The target is a PIN domain-containing protein from the TACK group.

Target sequence: MYLFDASAVVNILKRGRASALYQGAVLDLTVYEAFNAVWKELYLLRRIDIDTAHSYVKALSRVFDVLPTFTVRGVESEVLKLAGELGVAFYDGSYVYTAASRGLTLVTDDKG

Starting nanobody binder, numbered sequentially along the chain: QVQLVESGGGLVQAGGSLRLSCAASGFTSSSNIMAWYRQAPGKEREWVAAIFGGSSSTRYADSVKGRFTISRDNAKNTVYLQMNSLKPEDTAVYYCNVLRVTESGFVPDYWGQGTQVTVSA

Here is the predicted structure of the unmutated complex.
Amino acid sequence: MYLFDASAVVNILKRGRASALYQGAVLDLTVYEAFNAVWKELYLLRRIDIDTAHSYVKALSRVFDVLPTFTVRGVESEVLKLAGELGVAFYDGSYVYTAASRGLTLVTDDKG
Amino acid sequence: QVQLVESGGGLVQAGGSLRLSCAASGFTSSSNIMAWYRQAPGKEREWVAAIFGGSSSTRYADSVKGRFTISRDNAKNTVYLQMNSLKPEDTAVYYCNVLRVTESGFVPDYWGQGTQVTVSA
Repeated sequence: MYLFDASAVVNILKRGRASALYQGAVLDLTVYEAFNAVWKELYLLRRIDIDTAHSYVKALSRVFDVLPTFTVRGVESEVLKLAGELGVAFYDGSYVYTAASRGLTLVTDDKG
Repeated sequence: QVQLVESGGGLVQAGGSLRLSCAASGFTSSSNIMAWYRQAPGKEREWVAAIFGGSSSTRYADSVKGRFTISRDNAKNTVYLQMNSLKPEDTAVYYCNVLRVTESGFVPDYWGQGTQVTVSA
């Protein structure tokens, strides 16, 4: 079972492989990251139009309805400690901690 | 052209059962996510259950887990929602949805017209 970050979710959708998302879960943070990526494409980078952006929002909303969503609420101190030990931001620590604590494989397309 | 037609709704007493059907045309269900949503009067539409193409894996909202079962029949291109131990709180219009994603980046959001389920006390 996998833990997807926003880049992984978006890539799987773009490849027409939405059913592959069955194998994984996301964080509540992932929801915000994914919609912010749409905002960036639309308003900051101007790579897509408003109709396309709404289509992405609808698709992501359906995906986030059906995937297990985890949170670091209740384990913030543990996440902070792990992030410090690894030398990464709290955001990255949240993914690493959740993957480790729940026995999930972290999936990302980020280089880092 | 993708079309989704829900059926099987009706009036039932609390504790009863209903089976909803969603007949799909214009695509195959093996590569998509199909889901049931419901909307009670004055409330937002909420997700109920999903079935993933290819694997036939299923997921359920906590409010229906253990009572509802989603399934599909690929030969009929039809998805079902078996609803057992119905409660008045399950009263809603039930909608079928399919999520399709293409490599062009467009994601059509296809919905049926809904079928009414009414659970009396």

All structures and outcomes described here are computed, and none has been measured in an experiment.

## Variant 1: position 109

With p.Asp109Leu in CDR3, predicted binding is greatly reduced relative to the starting design, which serves as the first template (the best design so far). Binder Asp109 forms a salt bridge with target Arg62, whereas the variant cannot be placed reliably on the target. Leucine has no charge to offer the arginine, so loss of the ion pair is the likely cause.

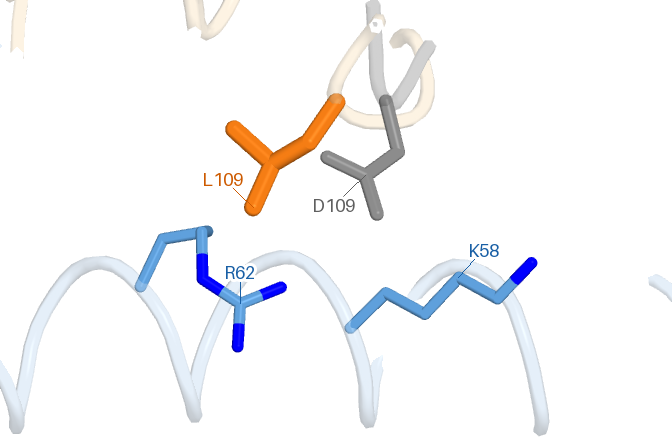
p.Asp109Leu overlaid on the template's pose near target Lys58 and Arg62, with the old side chain in gray, the new one in orange and target residues in blue. These views use one predicted model apiece and draw its polar contacts as dashes; the discussion ignores those that don't recur across predictions.

## Variant 2: position 32

The CDR1 edit p.Asn32Ile leaves predicted binding essentially unchanged. Binder Asn32 only grazes target Ser19, and the isoleucine makes no persistent contact with the target. In this setting there seems to be little to gain or lose by exchanging a polar side chain for a hydrophobic one. The template is retained.

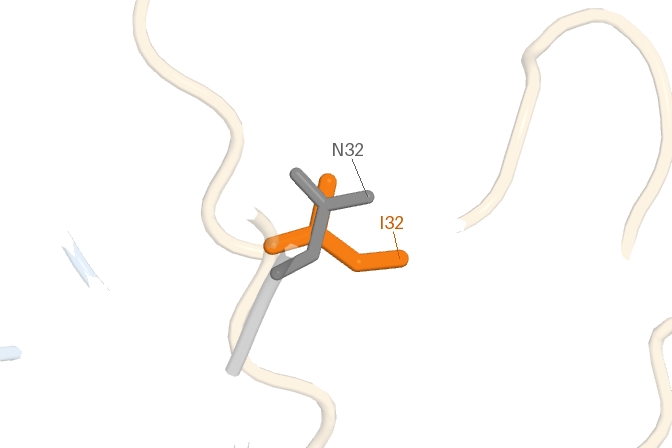
p.Asn32Ile, with no target residue near enough to be drawn.

## Variant 3: positions 31, 32 and 59

Computed binding goes down sharply with p.Ser31Arg/p.Asn32His/p.Arg59Val, and no dependable binding mode emerges. The two CDR1 residues only brush target Ser19 in the template. Binder Arg59, in CDR2, does more, hydrogen-bonding to the backbone of target Tyr22 and resting against Pro68. Valine is too short to reproduce that reach and has no side-chain donor, which makes it a plausible cause, although the edits are not separated.

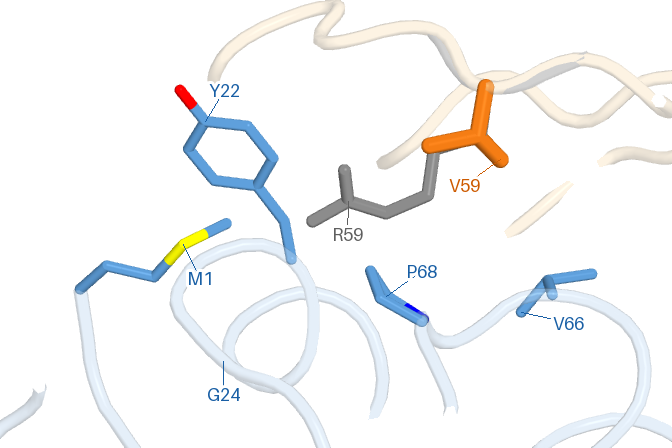
p.Arg59Val overlaid on the template's pose, near target Tyr22, Val66 and Pro68.

## Variant 4: positions 33, 52 and 105

The combination p.Ile33Leu/p.Phe52Val/p.Gly105Val comes out far behind in the prediction. In the template, binder Ile33 (CDR1) touches target Ala18, and binder Phe52 (CDR2) lies across target Ser19, Tyr22 and Val66. Gly105 (CDR3) has no consistent contact. The variant's placement is uncertain. Shrinking the aromatic ring to valine probably leaves a largely hydrophobic patch uncovered, but either of the other edits could contribute.

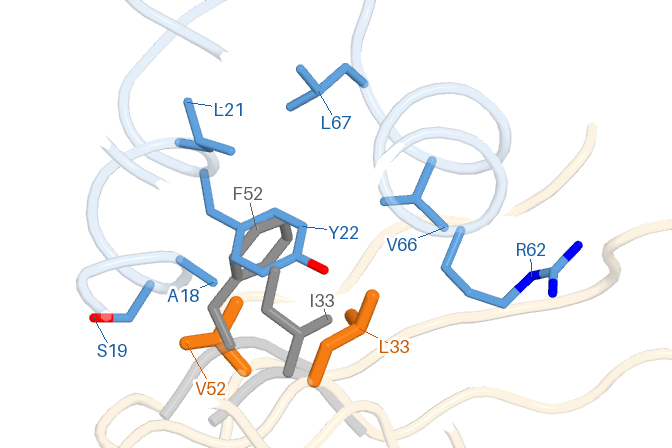
p.Phe52Val and p.Ile33Leu, with target residues including Ala18, Ser19, Tyr22 and Val66.

## Variant 5: position 57

With p.Ser57Asn in CDR2, predicted binding is greatly improved. Both the old and the new side chain lie against target Tyr22, and elsewhere binder Val101 loses its contact with target Gly16. The slightly longer amide may fit the tyrosine ring better while remaining polar, but the contacts do not explain a gain of this size. This variant becomes the template.

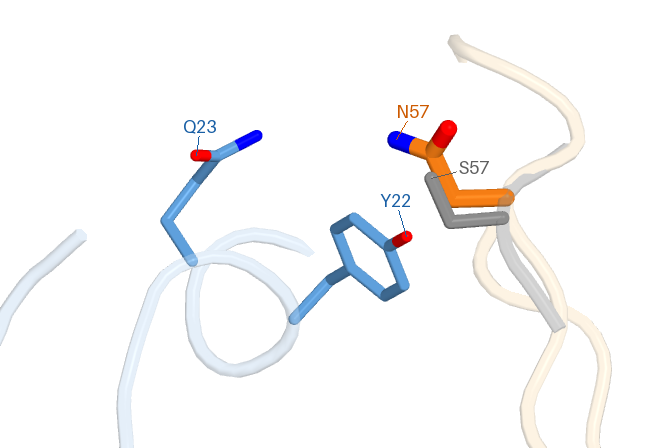
p.Ser57Asn beside target Tyr22 and Gln23.

## Variant 6: positions 101, 105 and 109

The CDR3 set p.Val101Ile/p.Gly105Ala/p.Asp109Asn heavily underperforms the new template in silico. Before editing, binder Val101 touches target Leu13, Gly105 has no stable partner, and Asp109 sits against target Lys58 while pairing with Arg62. Afterwards, the prediction settles on no clear arrangement. Asparagine keeps aspartate's shape but loses its charge, so the result agrees with a need for the salt bridge, without isolating it.

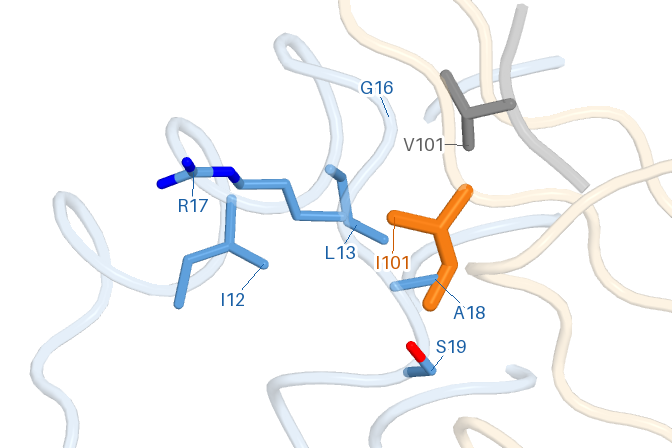
p.Val101Ile overlaid on the template's pose, near target Leu13, Gly16 and Ala18.

## Variant 7: positions 32, 55 and 100

Computed binding goes up substantially with p.Asn32Ile/p.Ser55Gly/p.Arg100Thr. Binder position 32 moves from a marginal contact with target Ser19 to nonpolar packing against Gly16 and Ala18. Binder positions 55 (CDR2) and 100 (CDR3) have no lasting target contact before or after.

Other parts of the interface shift as well. Binder Phe52 gains target Leu67, binder Phe106 gains target Thr52, and binder Val107 takes over from Val101 against target Leu13. The two edits without contacts may therefore act by letting the loops settle differently. Because p.Asn32Ile alone is neutral in the starting design, the gain cannot be assigned to it or to any other single edit. All three are carried forward in the template.

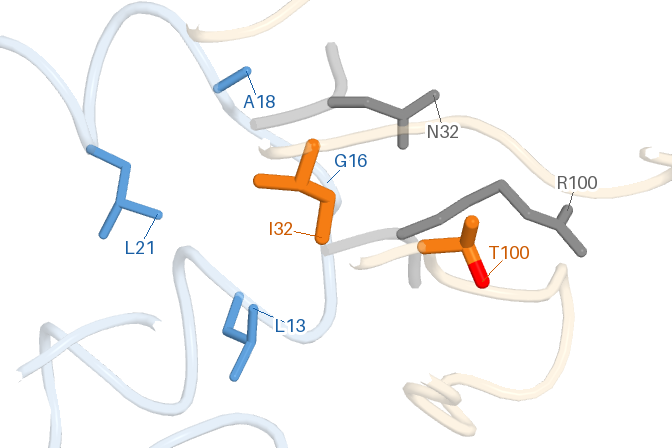
p.Asn32Ile and p.Arg100Thr, with target Leu13, Gly16, Ala18 and Leu21.

## Variant 8: position 105

The edit p.Gly105Glu comes out behind in the prediction. In the current template, binder Gly105 makes a backbone hydrogen bond to target Tyr56, while the glutamate holds no regular contact. Its neighbours also let go: binder Phe106 loses target Thr52, and binder Val107 loses target Leu13 and Ala59. Glycine's small size and backbone freedom probably allow this stretch of CDR3 to lie close to the target helix.

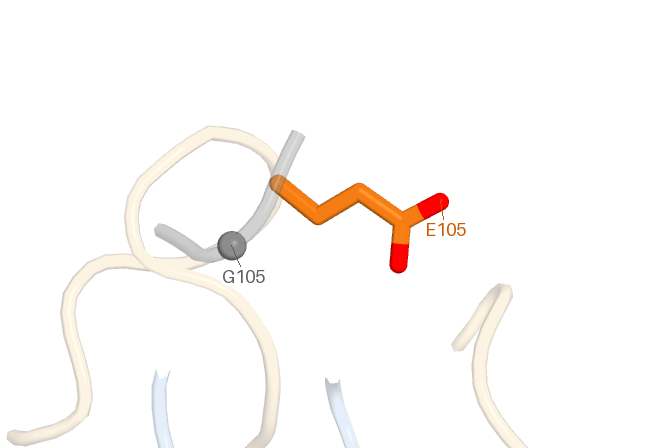
p.Gly105Glu with the template laid onto the variant's pose, where no target residue is close enough to be shown.

## Variant 9: positions 32, 59 and 109

Predicted binding is severely reduced by p.Ile32Pro/p.Arg59His/p.Asp109Arg, which yields no trustworthy model of the complex. All three binder positions are engaged in the template: Ile32 with target Gly16 and Ala18, Arg59 with target Tyr22 and Pro68, and Asp109 with target Arg62. Proline may distort CDR1, histidine may fall short of the Tyr22 backbone, and the new arginine would face a like charge. Their separate effects are unknown.

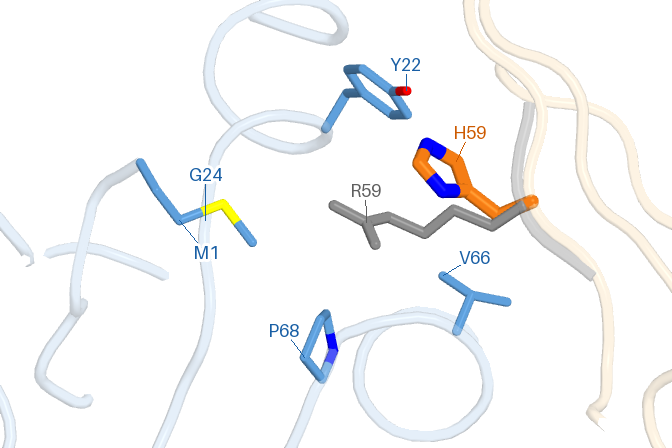
p.Arg59His overlaid on the template's pose, near target Tyr22, Gly24 and Pro68.

## Variant 10: positions 32, 97 and 105

The variant p.Ile32Met/p.Asn97Gln/p.Gly105Met underperforms by a wide margin in silico. Binder Met32 loses the isoleucine's contacts with target Gly16 and Ala18, while Gln97 in CDR3, like the asparagine before it, only skims target Arg62. Binder Met105 trades the backbone hydrogen bond for packing against target Leu13, Lys14, Tyr56 and Leu60.

Binder Leu99 and Val107 both gain target Arg62, and Leu99 also reaches Val66. However, binder framework residue Tyr37 loses its hydrogen bond and packing with Arg62, and binder Phe52 loses target Leu67. The added hydrophobic contact appears not to compensate for the interactions displaced.

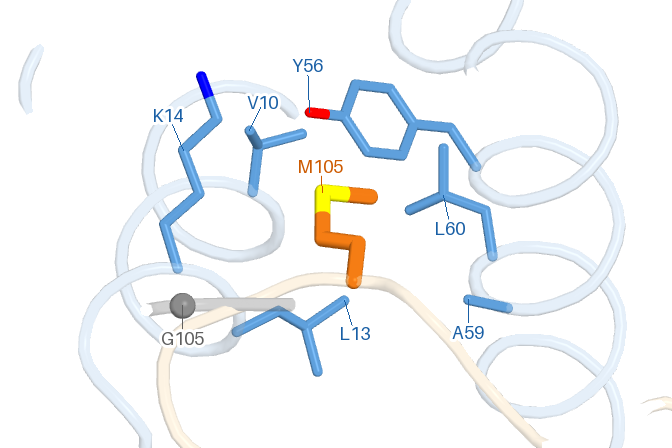
p.Gly105Met with the template laid onto the variant's pose, near target Leu13, Lys14, Tyr56 and Leu60.

## Variant 11: positions 97, 105 and 107

With p.Asn97Leu/p.Gly105Gln/p.Val107Thr, computed binding goes down steeply. Binder Leu97 packs against target Arg62, but Gln105 loses the bond to target Tyr56 and only grazes target Ser55. In the template, binder Val107 nestles among target Leu13, Tyr56 and Ala59, with a backbone hydrogen bond to Ser55. Threonine keeps just a faint touch on target Ser55 and Lys58.

Binder Val101 regains target Leu13, but Phe106 loses target Thr52 and Ser55, and the Asp109 salt bridge breaks. A hydroxyl in valine's hydrophobic site and a side chain at position 105 could each unseat the loop.

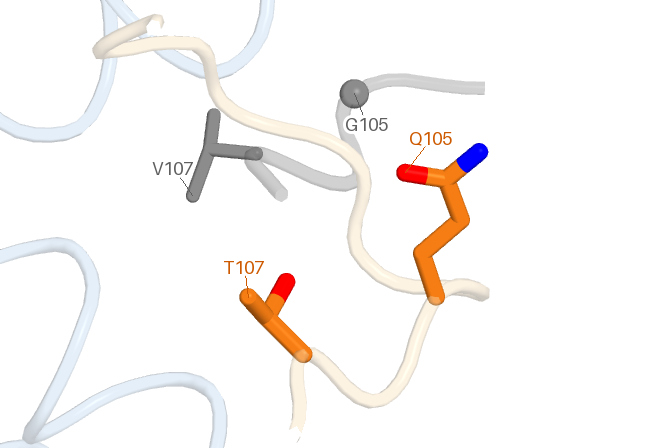
p.Val107Thr and p.Gly105Gln with the template laid onto the variant's pose, where no target residue lies within drawing range.

## Variant 12: position 99

The single CDR3 edit p.Leu99Tyr greatly reduces predicted binding. Binder Leu99 rests on target Ala59, whereas the tyrosine variant has no well-defined position on the target. Leucine suits a compact nonpolar spot on the helix, and a longer, rigid ring with a polar tip probably fits it poorly.

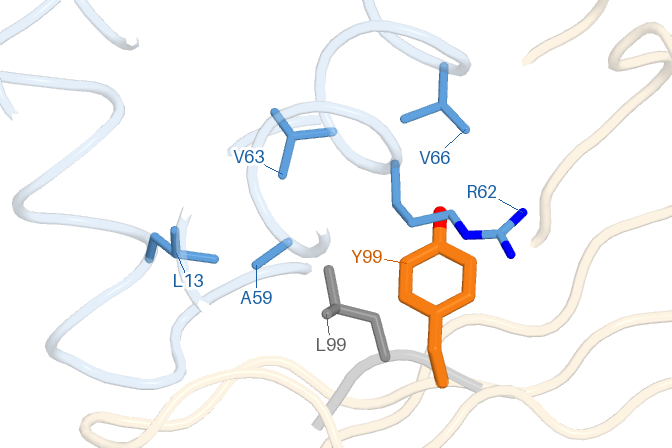
p.Leu99Tyr among target Leu13, Ala59, Arg62, Val63 and Val66.

## Variant 13: positions 97, 99 and 106

The set p.Asn97Glu/p.Leu99Val/p.Phe106Tyr falls far behind the template in the prediction. The original binder residues lie at the edge of target Arg62 (Asn97), on target Ala59 (Leu99), and over target Thr52 and Ser55 (Phe106). The variant cannot be docked with confidence, despite an added acid that might have paired with Arg62. Valine may be too short to reach Ala59, though the three edits cannot be disentangled here.

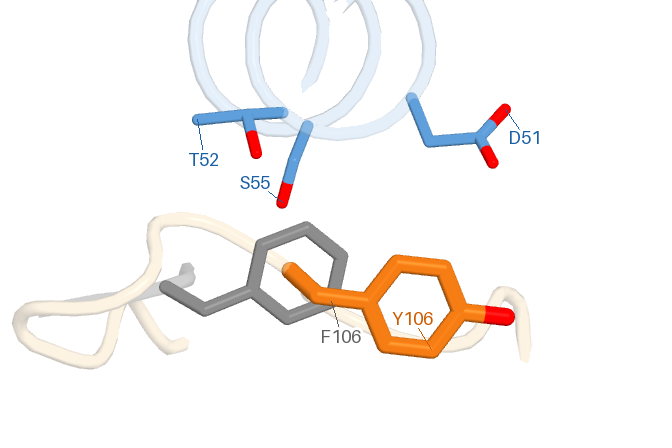
p.Phe106Tyr near target Asp51, Thr52 and Ser55.

## Variant 14: positions 53, 59 and 105

For p.Gly53Pro/p.Arg59Tyr/p.Gly105Leu, predicted binding is much reduced. In the template, binder Gly53 in CDR2 lightly touches target Ala18, while binder Arg59 and Gly105 hydrogen-bond to target Tyr22 and Tyr56, respectively. The variant gives no reliable complex. Replacing two glycines restricts two loops, and tyrosine is unlikely to reproduce arginine's bond to the target backbone, so several causes are possible.

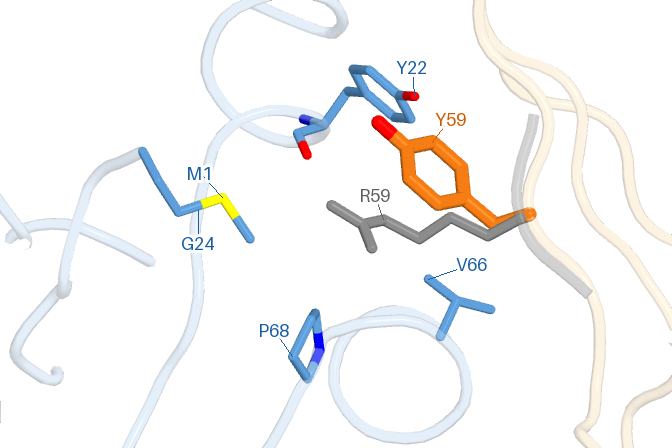
p.Arg59Tyr overlaid on the template's pose, near target Met1, Tyr22 and Pro68.

## Variant 15: position 57

Computed binding goes down markedly with p.Asn57Phe. The phenylalanine still contacts target Tyr22, as the asparagine does, but binder Arg59 no longer packs against that residue. Binder Phe52 also loses target Leu67, and binder Tyr37 loses its hydrogen bond to target Arg62. A bulky ring may crowd its CDR2 neighbours and shift the binder. Of serine, asparagine and phenylalanine, the predictions prefer the polar side chain of intermediate size.

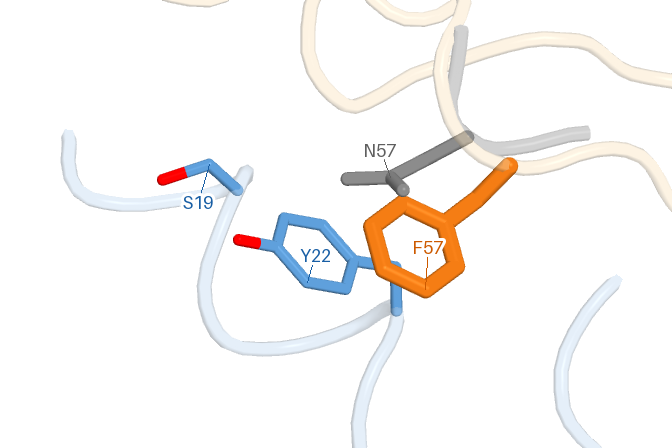
p.Asn57Phe beside target Ser19 and Tyr22.

## Variant 16: positions 97, 105 and 109

The variant p.Asn97Phe/p.Gly105Ile/p.Asp109Trp strongly underperforms in silico. Binder Phe97 makes fuller contact with target Arg62 than the asparagine does, but Ile105 keeps only a glancing contact with target Tyr56 in place of the hydrogen bond. Binder Trp109 lies against target Lys58 and Ala59, with no salt bridge to Arg62. Binder Leu99 loses Ala59, and Phe106 slides from target Thr52 and Ser55 to Tyr56. The larger hydrophobic residues seem to rearrange CDR3 at the expense of its polar anchors.

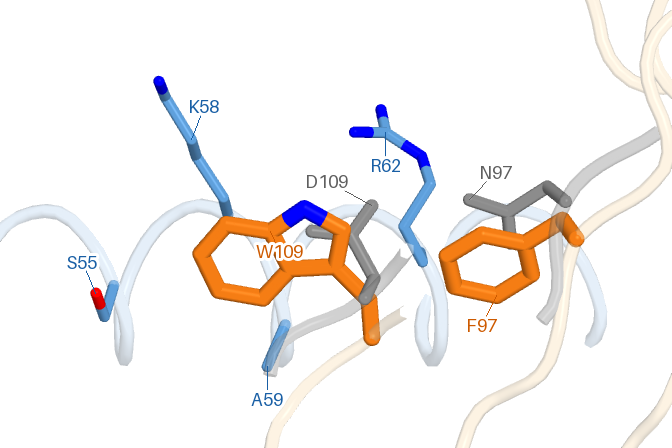
p.Asp109Trp and p.Asn97Phe, with target Ser55, Lys58, Ala59 and Arg62.

## Variant 17: position 106

With p.Phe106Tyr alone, predicted binding is reduced. Binder Phe106 covers target Thr52 and Ser55. The tyrosine keeps Thr52 and adds a hydrogen bond to it, but loses Ser55. The new bond may not repay the cost of removing water from a hydroxyl and shifting the ring. The drop is smaller than in variant 13, suggesting that the edits at positions 97 and 99 add to the loss there.

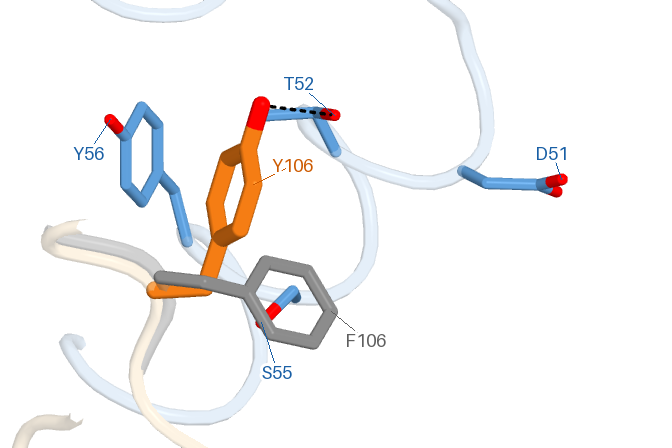
p.Phe106Tyr with target Asp51, Thr52, Ser55 and Tyr56.

## Final design and target preferences

The best design overall is variant 7, which carries p.Asn32Ile/p.Ser55Gly/p.Ser57Asn/p.Arg100Thr. It comes out far ahead of the starting design in the prediction, and its interface is modelled with confidence.

Final sequence: QVQLVESGGGLVQAGGSLRLSCAASGFTSSSIIMAWYRQAPGKEREWVAAIFGGGSNTRYADSVKGRFTISRDNAKNTVYLQMNSLKPEDTAVYYCNVLTVTESGFVPDYWGQGTQVTVSA

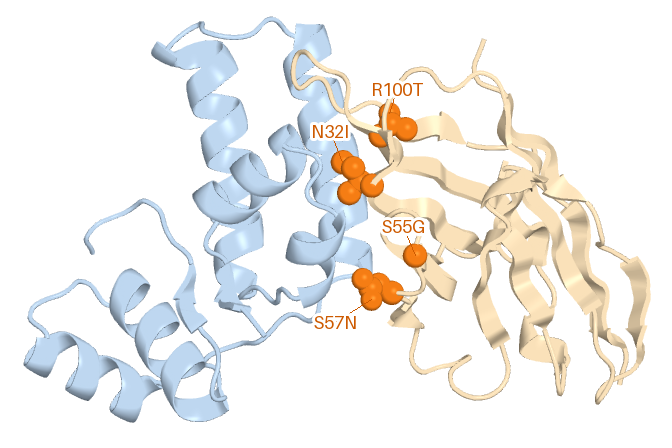
The whole final complex, with the target in pale blue, the binder in pale orange and the side chains that differ from the start as orange spheres.

Around target Arg62, the predictions favor an acidic partner at binder position 109. The binder's framework supports this region, with Tyr37 hydrogen-bonding to target Arg62 and Asp65, Trp111 resting on Arg62, and Trp47 covering Asp65 and Val66. These framework residues are not varied, so their importance is inferred from contacts alone.

Around target Tyr22, the predictions favor a modest polar amide at binder position 57. They are also consistent with keeping the Arg59 hydrogen-bond donor and the Phe52 ring, which spans target Leu21, Tyr22, Val66 and Leu67, although both are edited only in combinations. Binder Ile32 supplies nonpolar contact with target Gly16 and Ala18 in the design that also carries Gly55 and Thr100.

Along the target helix from Thr52 to Ala59, the predictions favor a close-fitting CDR3, with glycine at 105, phenylalanine over tyrosine at 106, and compact aliphatic residues in Leu99 and Val107. They disfavor removing the charge at 109, adding a side chain at 105, and placing aromatic bulk at 57 or 99. On this target, a new contact is a poor bargain in the predictions when it displaces established packing or hydrogen bonds.